A binder for this site on the nitrate ABC transporter ATP-binding protein from Clostridium faces a mixed chemical problem. A target loop displays proline and aromatic rings, which shed water readily, while nearby lysines, arginine and aspartates need water or a charged partner.

Target sequence: MKEIKLFEKWVKRSLNEHFVFKSYEDFSIVTDGYVGFKISNKCKNYRRVIKEQTFQDLKEDFKIYNRKIEKIGVADIQKEFDISNKEKAIKMPFVYDNVYKARIFKNQEQLVFVKDDFLKNIDLYNYEIYAGDPLHPLVFYSKDVSYITLPIRMCDFQYEIKEIQGELKCN

Starting binder, a helical minibinder of 73 residues: MELDNFKRLTRIALRSGNVKLLDRLVKFEVRFIKEFIAENKKSLSKKEIKRKIERMFGLDDDDYRIILDLINQ

Structure prediction before any mutation:
């Protein structure tokens, strides 16, 4: 399947919950709060998908929450796409299936875990992968489109740890 | 090494961040899959072999491509 179809599906899902669009001089950024795309303005197909789905002027910032459109309070996440302080990473051919299914990426001596569902919005073959510390997004980098995903955070595992510890102490 | 032991060791290595053990486990995985392909090449289609390997190791399509690239090095 073409990558533009994956993007179209992601936009449709995001419009039902949370969709943020921010316009810049040479590119646009879209996010649902979990993943994000940085899209060159030269990418007419991506911009057409956004325009057709949102019916908005792509020269303005906006967000759509519960099908309401707001033109203020649009977050700037541009710095999250910066790869200058990140290292190339590789995908490890393993799965970590616990509370939720995660895929594993490695740079040098560090592991970064990403929810499996967050990888279904792109064709991974088209990107170089960059990772910094495990608390910051992975960047999937290409010439005209970049993609970020939030890694699995410590707070997600903290709930599991508390539940297990509570059971043991009560016994 | 048996597949159940591989899965257990992989889970331990992932939890502890033991990159050296993970690198060794990748080598085992590559060797196992190379042998599985060779043993089943005449009796199963490429698609059936891929599906069985993906099921055995929990691989997605990207992981399978990575393994094939490593086999061909």

Every structure and binding outcome here is a prediction from a modeled interface, not a measurement. Each mutant changes only the binder and is compared with the incumbent, the best design so far.

## Mutant 1

Q: Does changing isoleucine 67 to leucine weaken or strengthen association with the target?

A: It is predicted to weaken it greatly. Both side chains reach from helix 4 to the target's Pro93. The isomers differ in branching, which may alter the fit, but the unchanged contact does not explain the loss.

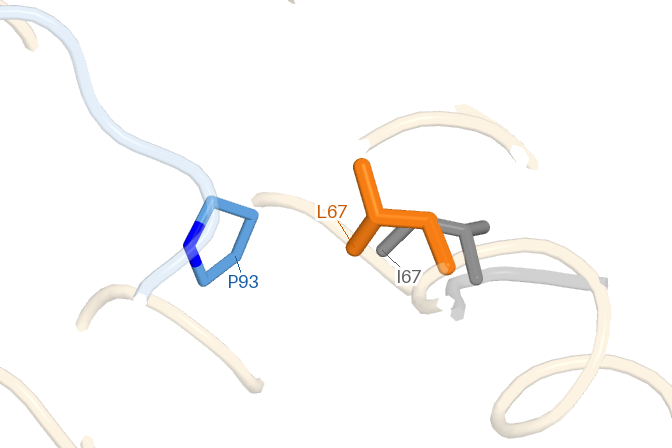
Isoleucine 67 to leucine beside Pro93, with the old side chain gray, the new one orange and target residues blue. Throughout, dashed lines are the polar contacts of just the one model drawn; the text counts only contacts that most of the models share.

## Mutant 2

Q: What is the expected outcome of leucine 22 to lysine with aspartate 60 to glutamine?

A: Probably much diminished binding. Leu22, in helix 2, rests against the target's Phe94 and Leu111, while the loop residue Asp60 forms salt bridges with target Lys91 and Arg103. The mutant cannot be placed reliably. Either a charge in a greasy patch or the loss of ion pairing could be responsible.

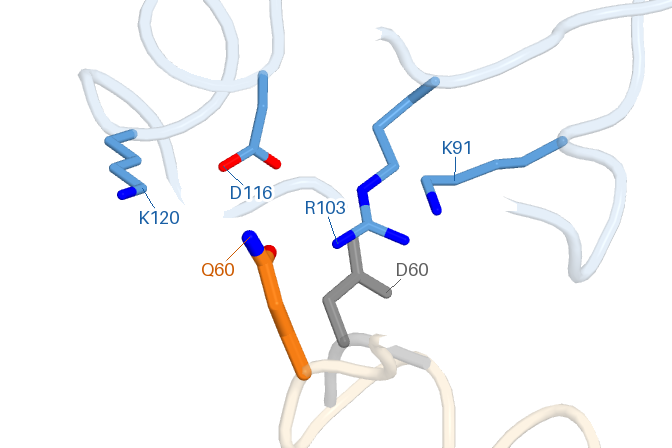
Aspartate 60 to glutamine, overlaid on the earlier pose, near target Lys91, Arg103 and Asp116.

## Mutant 3

Q: What is the predicted effect of aspartate 63 to phenylalanine with arginine 65 to lysine?

A: Negative, and strongly so. In helix 4, Asp63 pairs with the target's Lys91 and Arg103 and touches its Pro93, whereas Arg65 only grazes target Asp123 and Tyr125. No dependable binding arrangement emerges. Replacing the carboxylate with a bulky ring seems the likelier cause, though neither change is tested alone.

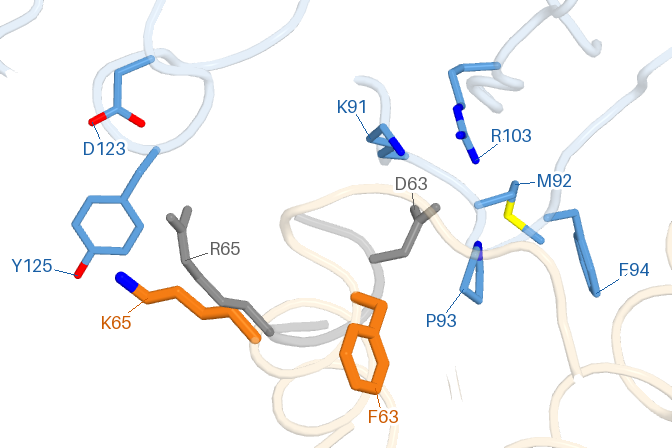
Aspartate 63 to phenylalanine and arginine 65 to lysine, overlaid on the earlier pose, near target Lys91, Pro93, Arg103 and Tyr125.

## Mutant 4

Q: Would dropping phenylalanine 6 to tryptophan with leucine 14 to isoleucine mean missing a better binder?

A: No, predicted binding declines steeply. Both helix 1 positions keep their target partners: Phe94 for position 6, and Tyr96, Ile104 and Phe113 for position 14. The binder's Val19 merely trades target Glu109 for Gln110. Added bulk or altered branching may fit poorly, but the contacts leave the cause open.

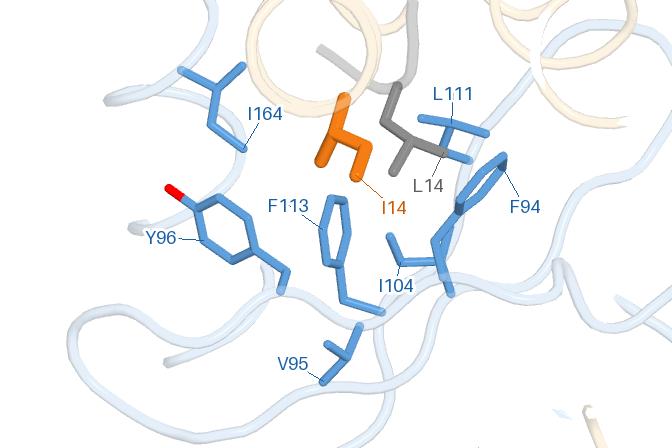
Leucine 14 to isoleucine among target Tyr96, Ile104 and Phe113.

## Mutant 5

Q: Does leucine 59 to isoleucine weaken or strengthen the association?

A: It weakens it in the model. Leu59, in a loop, lies against the target's Pro93, which isoleucine only brushes. The neighboring Gly58 loses its backbone hydrogen bond to target Arg103, and binder Leu25 and Glu29 lose contacts, despite gains in helix 4. Branching closer to the backbone may suit this loop poorly.

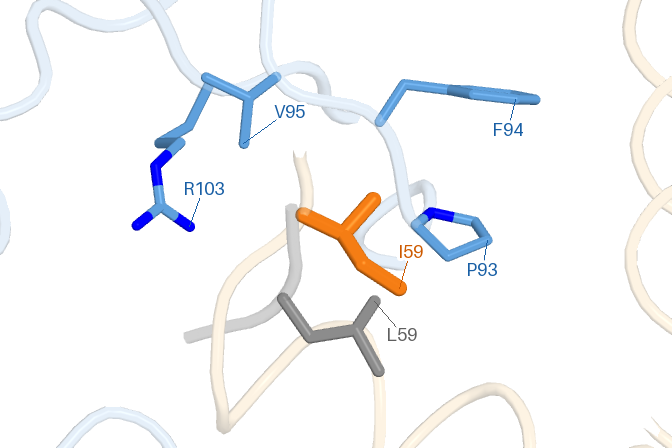
Leucine 59 to isoleucine near target Pro93, Val95 and Arg103.

## Mutant 6

Q: What binding outcome is expected from aspartate 62 to valine?

A: Probably improved binding. Asp62, in helix 4, lies against the target's Lys91 and Leu124, close to the like charge of target Asp123. Valine keeps both contacts without that charge. The gain plausibly comes from relieved repulsion and a nonpolar surface better suited to leucine. This mutant becomes the incumbent, carrying Val62 forward.

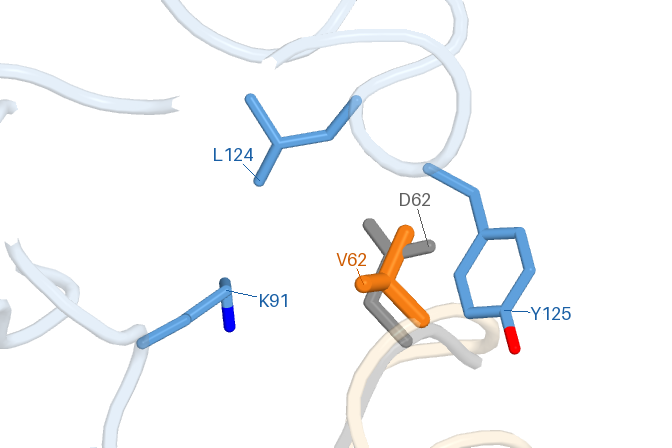
Aspartate 62 to valine beside target Lys91, Leu124 and Tyr125.

## Mutant 7

Q: How does phenylalanine 57 to leucine with aspartate 69 to asparagine affect predicted binding?

A: Negatively, by a wide margin. Phe57, in helix 3, skims the target's Val95, and leucine has no lasting contact. Asp69, in helix 4, hydrogen bonds to target Tyr125, which asparagine, a weaker acceptor, scarcely reaches. The bond from binder Gly58 to target Arg103 also goes. Either change could contribute.

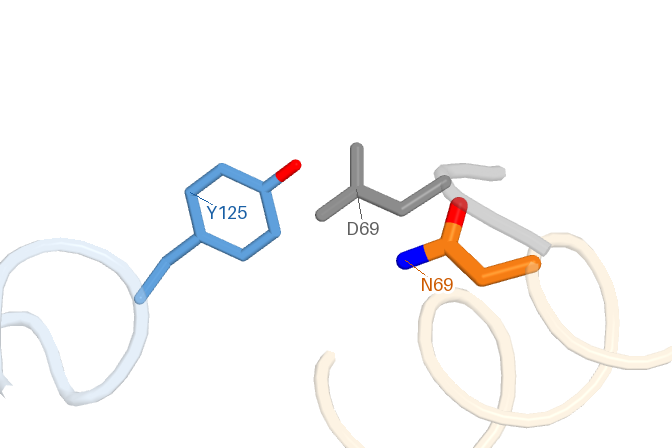
Aspartate 69 to asparagine near target Tyr125.

## Mutant 8

Q: Would leaving out glutamate 29 to aspartate mean missing a better binder?

A: No, expected binding falls sharply. Glu29 extends from helix 2 to the target's Pro93, while aspartate only grazes that residue and Phe94. The binder's Asp60 also fits less closely against target Arg103. Since the charge is unchanged, the shorter reach is a likely cause.

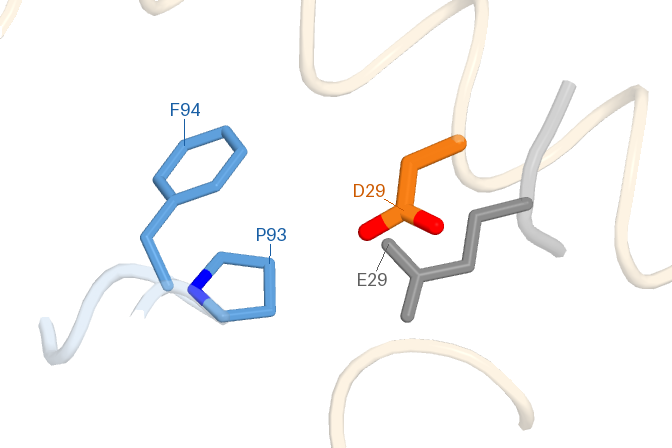
Glutamate 29 to aspartate near target Pro93 and Phe94.

## Mutant 9

Q: Does glutamate 29 to glutamine with aspartate 69 to lysine weaken or strengthen the association?

A: It is computed to weaken it. Gln29 keeps the contact with the target's Pro93 and adds a hydrogen bond to its backbone. However, Lys69 loses aspartate's bond to target Tyr125, and binder Arg11 leaves target Tyr96. These losses may outweigh the new bond, although glutamine's own effect is unknown.

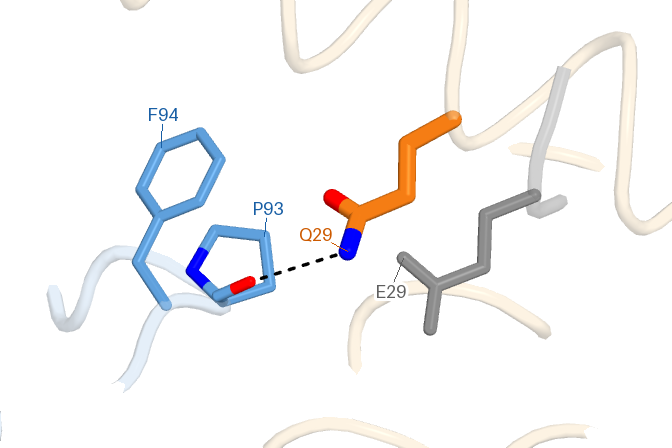
Glutamate 29 to glutamine beside target Pro93 and Phe94.

## Mutant 10

Q: What is the expected outcome of leucine 59 to isoleucine, now alongside Val62?

A: Probably diminished binding. This time isoleucine retains leucine's contact with the target's Pro93, so the contacts offer no explanation. Losing in both backgrounds suggests that the loop prefers leucine's shape.

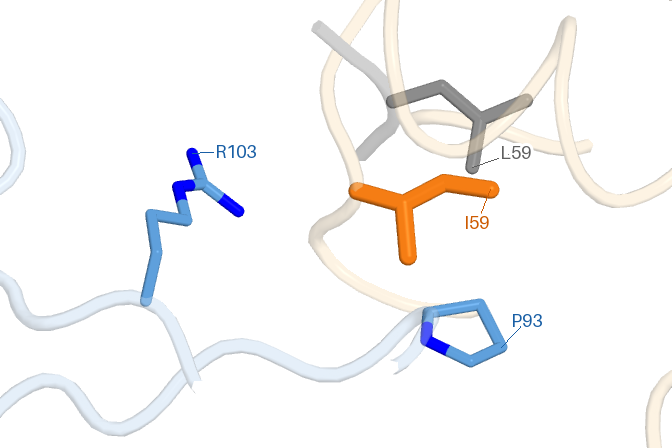
Leucine 59 to isoleucine near target Pro93 and Arg103.

## Mutant 11

Q: What is the modeled effect of phenylalanine 6 to leucine with arginine 15 to tyrosine?

A: Negative, and markedly so. In helix 1, the smaller Leu6 loses the target's Phe94. Tyr15 keeps arginine's contacts with target Tyr96 and Ile164 and adds Glu160, but offers that acid no positive charge. Binder Arg11 and Leu14 both leave Tyr96, suggesting that one or both changes unsettle the helix's seating.

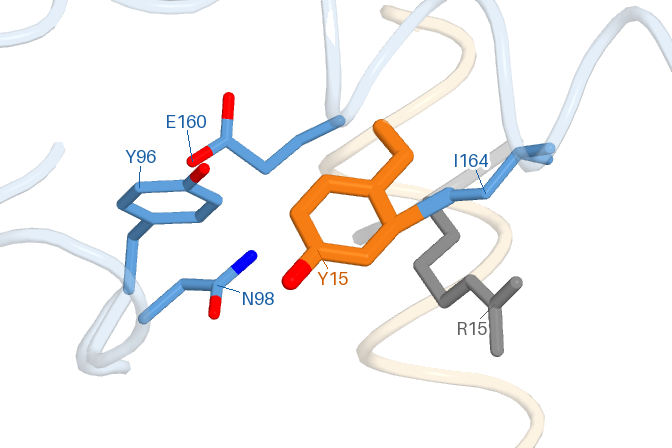
Arginine 15 to tyrosine among target Tyr96, Glu160 and Ile164.

## Mutant 12

Q: Would dropping valine 19 to tyrosine with aspartate 23 to glycine mean missing a better binder?

A: No, predicted binding declines. In helix 2, Val19 touches the target's Lys106 and Leu111; tyrosine keeps Leu111 and hydrogen bonds to the backbone of target Gln110. Glycine removes Asp23's salt bridge to Lys106 and may loosen the helix. That could outweigh the added bond, but the changes are not separated.

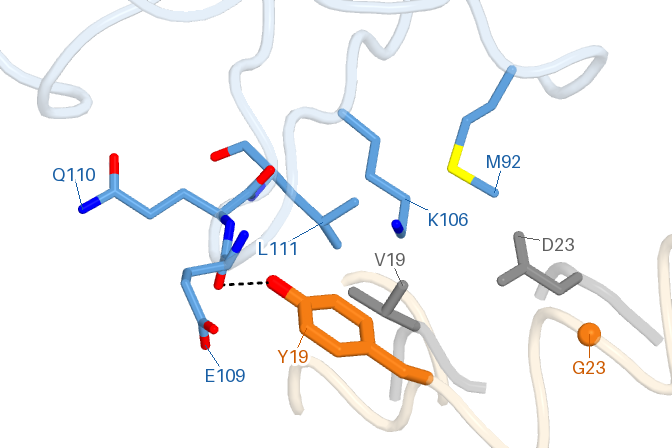
Valine 19 to tyrosine and aspartate 23 to glycine near target Lys106, Gln110 and Leu111.

## Mutant 13

Q: Does glutamate 29 to methionine with leucine 59 to methionine weaken or strengthen the association?

A: The prediction is that it weakens it. Met29 keeps the target's Pro93 and adds Phe94, but Met59 leaves Pro93 and only skims target Arg103. Binder Phe6 and Leu25 both lose Phe94. Flexible methionines may rearrange this nonpolar contact without improving it.

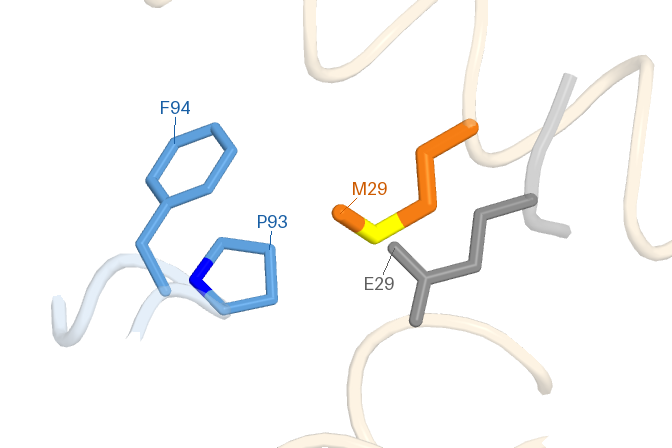
Glutamate 29 to methionine beside target Pro93 and Phe94.

## Mutant 14

Q: What outcome is expected from leucine 59 to arginine?

A: Probably far weaker binding. Leucine covers the target's Pro93, whereas the arginine mutant has no trustworthy placement. A positive charge near target Arg103 may be repelled. Together with isoleucine and methionine, this suggests that both nonpolar character and shape matter here.

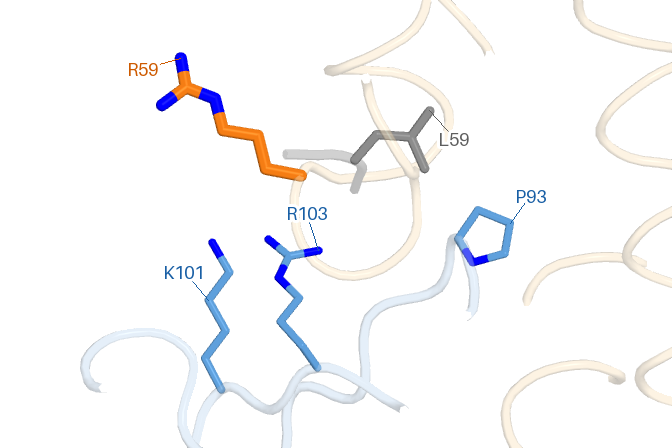
Leucine 59 to arginine, overlaid on the earlier pose, near target Pro93, Lys101 and Arg103.

## Mutant 15

Q: What is the predicted effect of threonine 10 to valine with phenylalanine 28 to isoleucine?

A: Positive. Position 10, in helix 1, touches the target's Phe94 before and after, and swapping a hydroxyl for a methyl plausibly suits that ring. Position 28, in helix 2, has no lasting target contact either way but could act indirectly, so neither change earns sole credit. Binder Glu29 shifts from target Pro93 to Phe94, which binder Phe6 and Leu25 leave. Both changes enter the new incumbent.

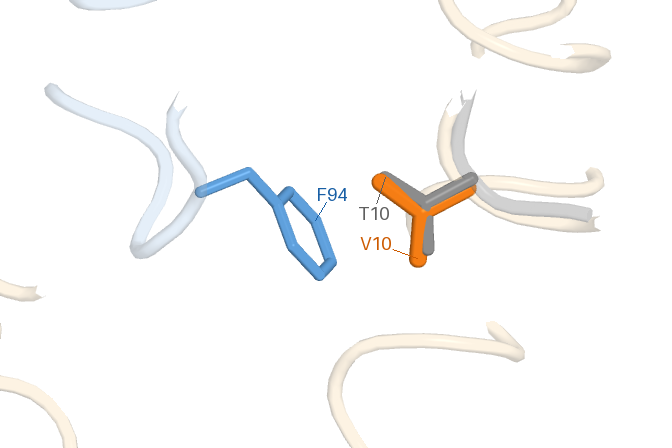
Threonine 10 to valine beside target Phe94, with the old binder overlaid on the new pose.

## What the predictions favor

The best design overall carries Val10, Ile28 and Val62. It is predicted to bind far better than the start, with a confidently modeled interface.

Final sequence: MELDNFKRLVRIALRSGNVKLLDRLVKIEVRFIKEFIAENKKSLSKKEIKRKIERMFGLDDVDYRIILDLINQ

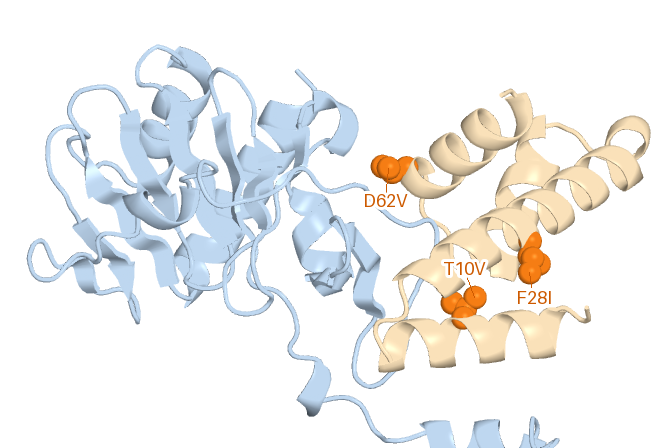
The final complex, with the target pale blue, the binder pale orange and side chains that differ from the start as orange spheres.

The predictions favor nonpolar cover for the target's ring-rich loop. Binder Val10, Leu22 and Val26 meet Phe94, Leu59 and Ile67 meet Pro93, and Leu14 sits among Tyr96, Ile104 and Phe113. Shape matters, since even isomer swaps at 59 and 67 lower predicted binding, and position 29 prefers glutamate's reach to aspartate's.

Around that patch, the models favor aspartates at binder positions 60 and 63 for target Lys91 and Arg103, and at 23 for Lys106, though each is changed only in a double mutant. Position 62 does better with a small nonpolar side chain against target Leu124. The predictions argue against an acid there, near target Asp123, against positive charges in the nonpolar patch, and against giving up salt bridges for contacts elsewhere.